One arginine stands out on this patch of a 3D domain-containing protein from the Bacillus cereus group: it sits on a strand, while the rest of the site is mostly loops with a little helix. Here we follow a nanobody against this target, mutating the best design so far at each step. Every structure and binding outcome comes from prediction rather than measurement.

The target sequence: SAVKGNSGYKYDAQNFNIIDGTTDGWLKVQTWEGDKWLNMNEENESVEFYVESTAYSVEKSSPSERITAAGIDIGKNPNIKLIAVDPKVIPLRTKVYVDGYGEAIAGDTGGAIKGKKIDVLFPTDKEARQWGRKTVKIRILK

The starting nanobody: QVQLVETGGGLVQPGGSLRLSCTASGFDFEYYAMTWYRQAPGKQRELVAVIDNLGASTNYTDSVRGRFTISRDNTKNMVYLQMNSLKPEDTAVYYCNVKDYGSWGQGTQVTVSS

Predicted starting complex, target first:
Amino acid sequence: SAVKGNSGYKYDAQNFNIIDGTTDGWLKVQTWEGDKWLNMNEENESVEFYVESTAYSVEKSSPSERITAAGIDIGKNPNIKLIAVDPKVIPLRTKVYVDGYGEAIAGDTGGAIKGKKIDVLFPTDKEARQWGRKTVKIRILK
Amino acid sequence: QVQLVETGGGLVQPGGSLRLSCTASGFDFEYYAMTWYRQAPGKQRELVAVIDNLGASTNYTDSVRGRFTISRDNTKNMVYLQMNSLKPEDTAVYYCNVKDYGSWGQGTQVTVSS
Repeated sequence: SAVKGNSGYKYDAQNFNIIDGTTDGWLKVQTWEGDKWLNMNEENESVEFYVESTAYSVEKSSPSERITAAGIDIGKNPNIKLIAVDPKVIPLRTKVYVDGYGEAIAGDTGGAIKGKKIDVLFPTDKEARQWGRKTVKIRILK
Repeated sequence: QVQLVETGGGLVQPGGSLRLSCTASGFDFEYYAMTWYRQAPGKQRELVAVIDNLGASTNYTDSVRGRFTISRDNTKNMVYLQMNSLKPEDTAVYYCNVKDYGSWGQGTQVTVSS
């Protein structure tokens, strides 16, 4: 069974790994004190960790890539703040904060986006290339 | 390891209907959005419809909106595509997949011809 995390504190990426999740908003985290379930629907619960991040762009998206895994048409919404995720680590439709990018929704997936890796969306290829490939801190929001 | 088996295709007259099915295995199906694609001869594979992991949100390419309906059953690891008011331009091999996954099933042929 799941064990609720403490209200108002954060799990530092140095101290845990996300190892599982459920479709109704529970995340299983591995800590040095053991595995714990966090209910991300709780108002004060937060989880932070580091991910490897790349970027992609609406400009370089083909028609077959225009509708994301969450059903969002990025061609019609080119300024949406959205990331591609591994849905076993960050469930689809989860709200997140990505350092250097801002608040976003986990709205897409990709074959190369597994584990602690994300792909952040920009309107233009220039912005995506300026982002590059780097390690960033991500926080799961409510 | 991931296996995708598409069925339900066939030959149908313009205006007709078909229902495609996809059985998915080898992964935790309920965590992933599923997408129907199609590929006509000499054309690139294109997205047709997408359904989120819970079946709560769907979207469609403009050419099929209002005629096709995607649905899923997470208890059976199945995704479906109900195709109504079929037109000759819907003729293609139809595939289901997790978006941008590298392995494909054999697909199911849909042919709309008088």

Residues are numbered sequentially along each chain, without an antibody numbering scheme. All mutations are in the binder's three recognition loops, CDR1, CDR2 and CDR3.

## Step 1: Position 30

Problem: How does predicted affinity change with Glu30Arg?

Solution: It rises, and Arg30 is carried forward. The starting design has no reliable pose, whereas this one settles onto the target with the CDR1 arginine just grazing target Thr23. So light a touch hardly explains the gain, though reversing the charge may help.

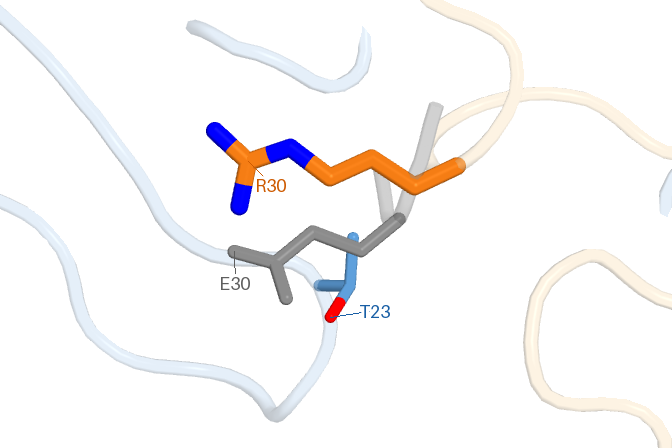
Glu30Arg beside target Thr23, with the old side chain in gray, the new one in orange and target residues in blue. Only one of the repeated predictions is pictured each time, with dashes for its possible hydrogen bonds; the text counts only contacts that most of the models share.

## Step 2: Position 50

Problem: Would swapping in Val50Ala be an upgrade for binding?

Solution: No, it is a large predicted downgrade. Val50 in CDR2 packs against target Ile67, and with alanine the model cannot place the binder confidently. Alanine is probably too short to maintain that hydrophobic contact.

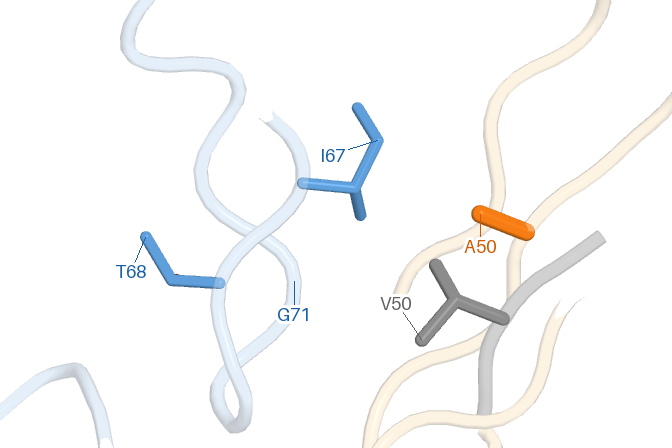
Val50Ala with target Ile67, Thr68 and Gly71.

## Step 3: Positions 53 and 100

Problem: Does Asn53Ser + Asp100Ser bind worse than the best design so far?

Solution: Yes, it is predicted to bind far worse. Asn53 in CDR2 rests on target Leu92 and hydrogen-bonds to target Arg93, while Asp100 in CDR3 lies against target Gly110. The double mutant has no dependable pose. Serine may lack the reach of asparagine, but the two effects cannot be separated.

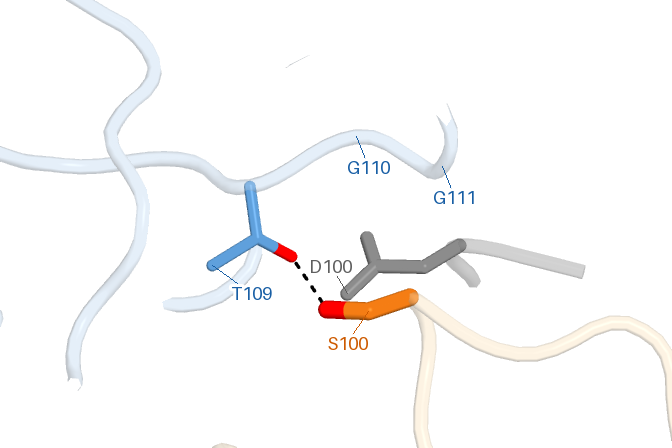
Asp100Ser with target Thr109, Gly110 and Gly111.

## Step 4: Position 54

Problem: What does Leu54Phe do to predicted affinity?

Solution: It falls sharply. Leu54 in CDR2 leans on target Thr23, and phenylalanine leaves the binder without a convincing pose. Both are hydrophobic, so the likely trouble is the size and shape of the ring.

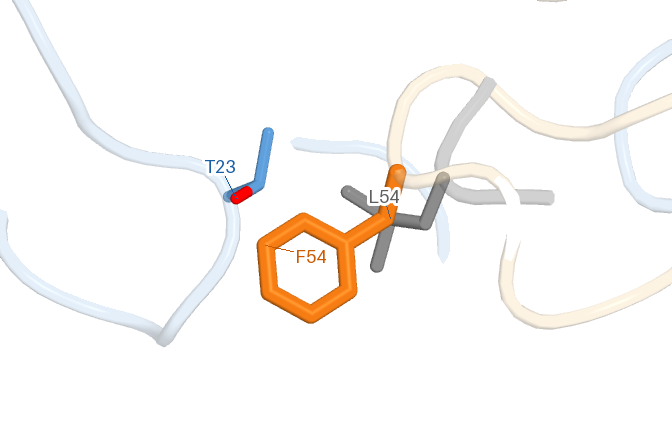
Leu54Phe beside target Thr23.

## Step 5: Positions 31 and 50

Problem: Suppose we swap in Tyr31His + Val50Ala. Is that an upgrade?

Solution: No, the prediction is a major downgrade. Tyr31 in CDR1 hydrogen-bonds to the backbone of target Gly21 and packs against target Thr23, Pro87 and Lys88, while Val50 meets target Ile67. No reliable pose survives. Val50Ala does that by itself, so we learn little about histidine.

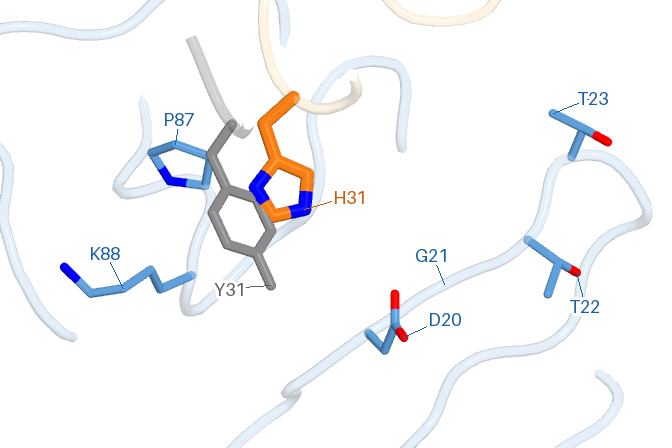
Tyr31His with target Gly21, Thr23, Pro87 and Lys88.

## Step 6: Position 33

Problem: Is this a worse binder after Ala33Ile?

Solution: Yes, much worse in the prediction. Ala33 in CDR1 sits against target Ala69, and with isoleucine the pose becomes uncertain. The space seems to suit a methyl group, with little room for a branched chain.

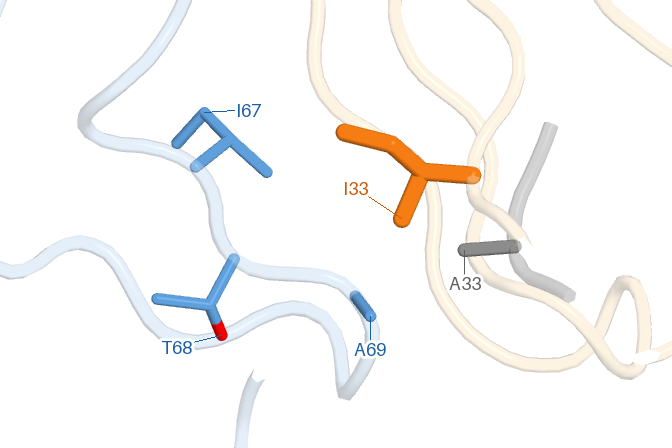
Ala33Ile with target Ile67, Thr68 and Ala69.

## Step 7: Positions 56 and 57

Problem: How does predicted affinity respond to Ala56Glu + Ser57Val?

Solution: It rises, and both mutations are kept. Neither CDR2 position has a consistent target contact beforehand. Afterward Val57 packs against target Gly71, while Glu56 still has no stable partner. Valine's nonpolar surface may suit the exposed backbone of a glycine, but the credit belongs to the pair.

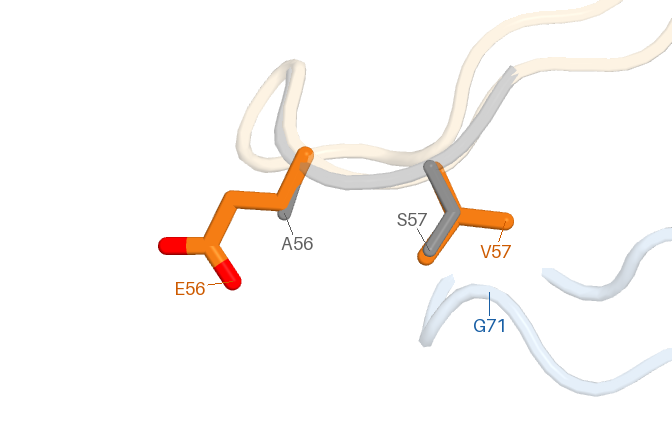
Ala56Glu + Ser57Val near target Gly71, with the old binder laid onto the new pose.

## Step 8: Position 31

Problem: Would Tyr31Ile be an upgrade for binding?

Solution: No, a predicted downgrade. Tyr31 packs on target Pro87, and its backbone hydrogen-bonds to target Thr109. Ile31 meets target Lys88 instead, and the pose shifts. Binder Tyr32 moves from target Thr109 to Pro87, binder Ala33 and Val50 reach target Ala69, and framework Tyr37 loses its hydrogen bond and packing with target Ser64. In this background, the trade apparently does not pay.

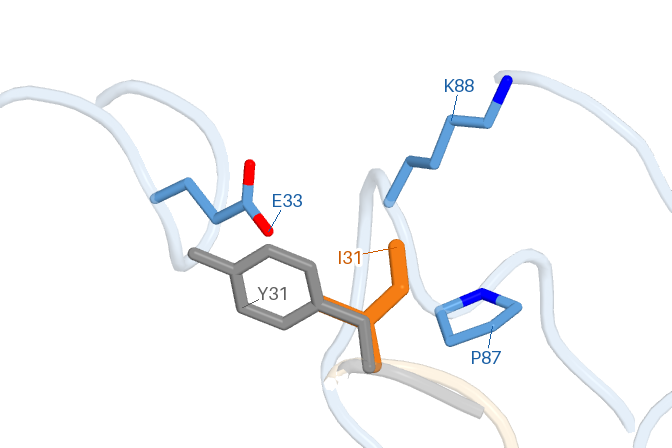
Tyr31Ile with target Pro87 and Lys88, the old binder laid onto the new pose.

## Step 9: Position 100

Problem: Does Asp100Gly bind worse than the best design so far?

Solution: No, it is predicted to bind better, and Gly100 stays. Asp100 touches target Gly110 but puts a negative charge near target Glu65. Glycine removes that charge and makes a backbone-to-backbone hydrogen bond with target Gly111.

The pose shifts too: binder Tyr32 leaves target Thr109 for Pro87 and Lys88, binder Ala33 meets target Ala69, and binder Tyr37 lets go of target Ser64. That resembles step 8, so the gain more plausibly comes from reduced repulsion and a close backbone fit.

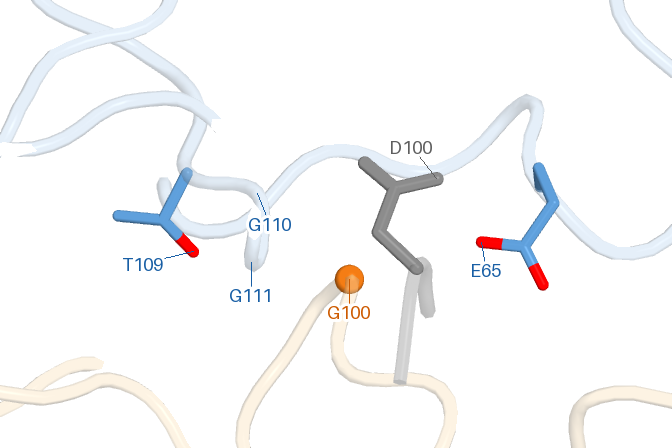
Asp100Gly with target Glu65, Gly110 and Gly111.

## Step 10: Position 33

Problem: What happens to predicted affinity with Ala33Gly?

Solution: It falls. Alanine packs against target Ala69, whereas glycine only brushes target Ala69 and Leu92. Binder Lys99 gains packing with target Glu65 and Ile67 and a hydrogen bond to the Glu65 backbone, seemingly not enough to compensate. Taken with step 6, this suggests a space just big enough for alanine.

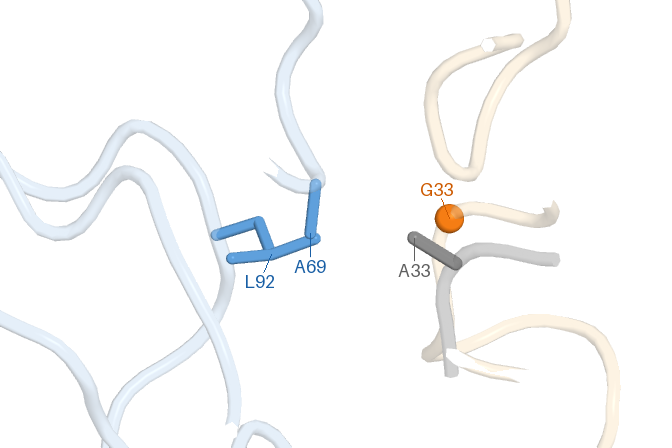
Ala33Gly with target Ala69 and Leu92.

## Step 11: Position 54

Problem: Suppose we swap in Leu54Ile. Is that an upgrade?

Solution: No, the prediction is more of a wash, so leucine remains. Here Leu54 has no persistent contact, while Ile54 packs against target Thr23 and binder Tyr31 gains a hydrogen bond to target Asp20. These additions bring no clear benefit. The position seems to tolerate a leucine-sized chain better than the ring tried earlier.

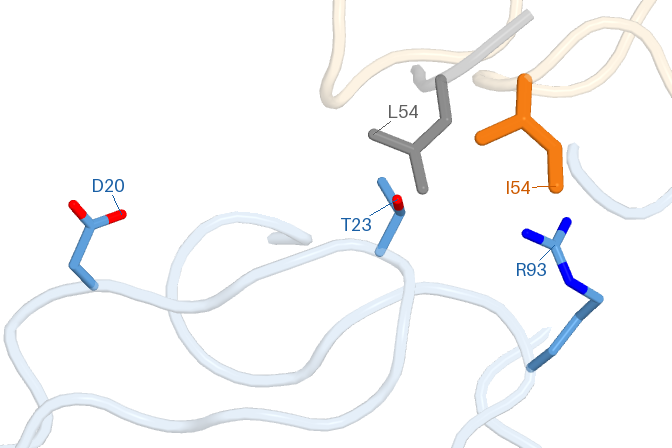
Leu54Ile with target Asp20, Thr23 and Arg93.

## Step 12: Position 32

Problem: Is this a worse binder after Tyr32Lys?

Solution: Yes, far worse by prediction. Tyr32 in CDR1 lies against target Pro87 and Lys88, and the lysine variant has no trustworthy pose. Aromatic rings pack well on proline. Lysine gives up that flat face and may also be repelled by target Lys88.

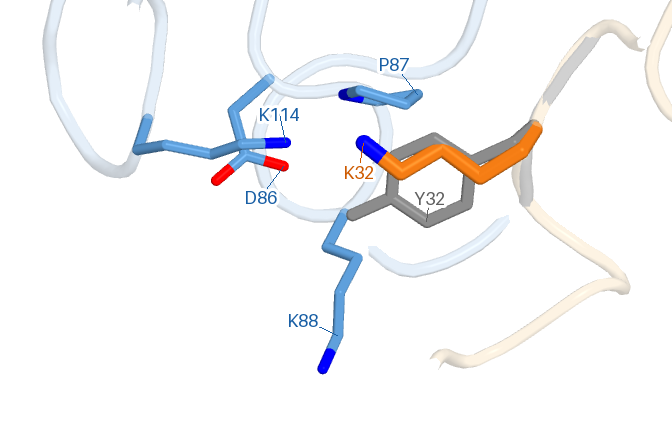
Tyr32Lys with target Pro87 and Lys88, the variant laid onto the earlier design's pose.

## Step 13: Position 99

Problem: How does Lys99Met change predicted affinity?

Solution: It drops steeply. Lys99 in CDR3 forms salt bridges with target Glu65 and Asp108, packs along target Thr68 and Ala69, and hydrogen-bonds through its backbone to target Thr109. With methionine, no confident placement emerges. It has similar length but no charge, which points to the salt bridges as the important loss.

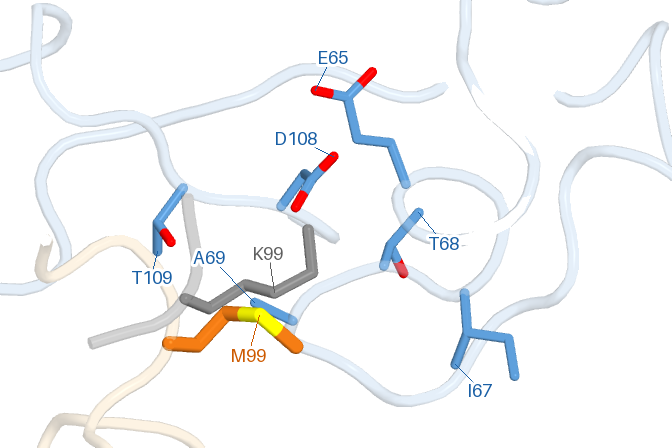
Lys99Met with target Glu65, Thr68, Ala69 and Asp108.

## Step 14: Positions 31 and 33

Problem: Would Tyr31Trp + Ala33Trp be an upgrade for binding?

Solution: No, a large predicted downgrade. Tyr31 now hydrogen-bonds to the backbone of target Ile19 and packs on target Ile19, Pro87 and Lys88, while Ala33 meets target Ala69. The tryptophans leave no reliable pose. Crowding at position 33 would fit step 6, though either mutation could be responsible.

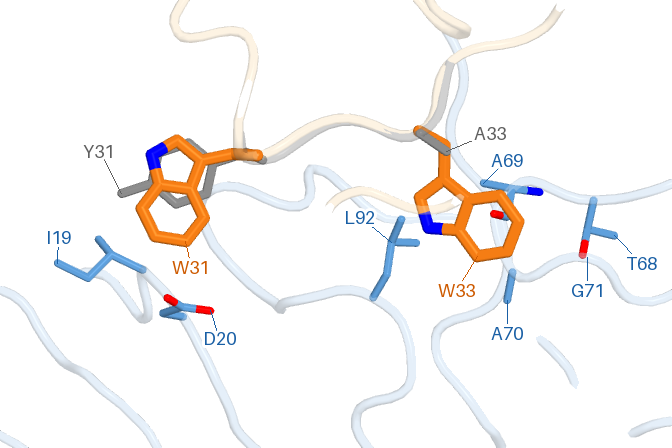
Tyr31Trp + Ala33Trp with target Ile19, Ala69 and Leu92, the variant laid onto the earlier design's pose.

## Step 15: Positions 31 and 102

Problem: Does Tyr31Ile + Gly102Asp bind worse than the best design so far?

Solution: No, it is predicted to bind better, and both mutations are kept. Ile31 retains the packing on target Pro87 and Lys88 but gives up tyrosine's contacts with target Ile19, and binder Tyr32 loses touch with target Lys88. Position 102 in CDR3 has no lasting contact as either glycine or aspartate.

The contacts do not explain the gain. Tyr31Ile alone is unfavorable in step 8, so the difference could lie with Asp102, the Gly100 acquired since, or both.

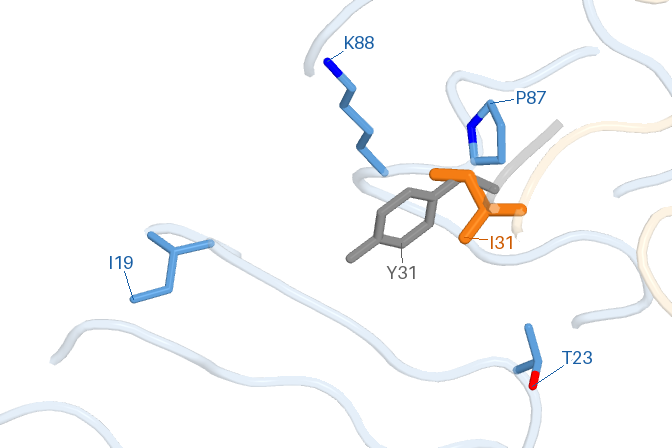
Tyr31Ile with target Ile19, Pro87 and Lys88.

## Step 16: Position 28

Problem: What does Asp28Thr do to predicted affinity?

Solution: It holds about steady, so Asp28 remains. Neither side chain at this CDR1 position makes a consistent target contact, which probably explains why losing the charge matters little.

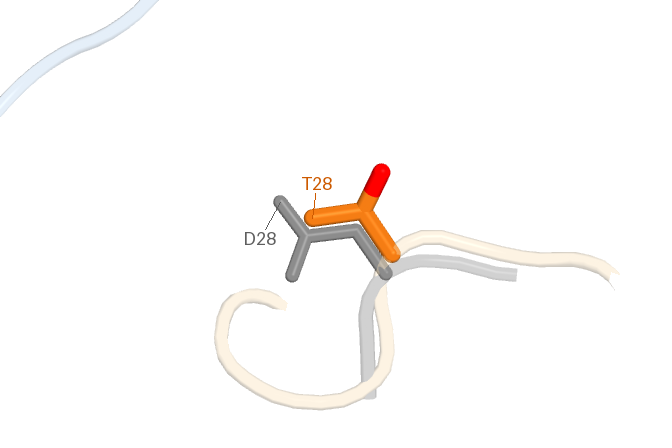
Asp28Thr, with no target residue close enough to be drawn.

## What this target wants

The best design overall comes from step 15 and carries Glu30Arg + Tyr31Ile + Ala56Glu + Ser57Val + Asp100Gly + Gly102Asp. It is predicted to bind far better than the start, with moderate confidence in the interface.

Its sequence: QVQLVETGGGLVQPGGSLRLSCTASGFDFRIYAMTWYRQAPGKQRELVAVIDNLGEVTNYTDSVRGRFTISRDNTKNMVYLQMNSLKPEDTAVYYCNVKGYDSWGQGTQVTVSS

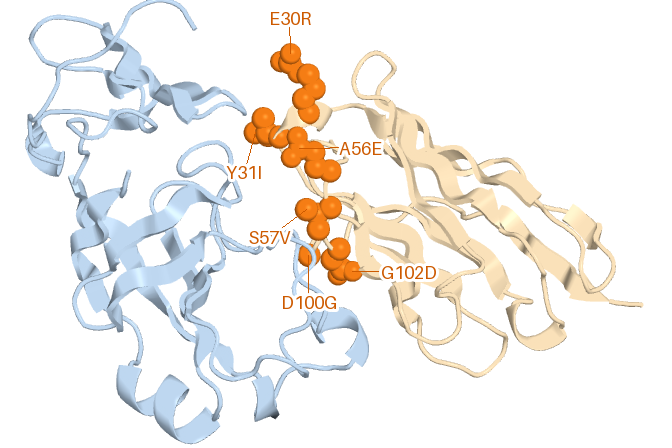
The final complex, with the target in pale blue, the binder in pale orange and side chains that differ from the start as orange spheres.

In CDR3, the predictions favor a positive charge at binder position 99, paired with target Asp108, and glycine at 100, bonding backbone to backbone with target Gly111. Binder Tyr101 lies alongside, against target Gly110 and Gly111.

In CDR1 and CDR2, they favor closely fitted packing: a tyrosine ring at binder position 32 on target Pro87, alanine at 33 on target Ala69, and valine at 50 on target Ile67 and Ala69. Leucine or isoleucine serves at 54, beside target Thr23. Arginine is preferred to glutamate at 30, while the merit of isoleucine at 31 depends on its company.

The final model also pairs target Arg93 with binder Asp52 and Glu56, and target Lys76 with framework Asp62. Binder Asn53 rests on target Leu92, and framework Tyr37 and Leu47 meet target Ser64. None of these binder residues is tested alone, so their importance is less certain.

The predictions argue against adding bulk at binder positions 33 and 54, trimming 33 or 50, replacing the ring at 32 with lysine, neutralizing 99, or placing an acid at 100, next to target Glu65.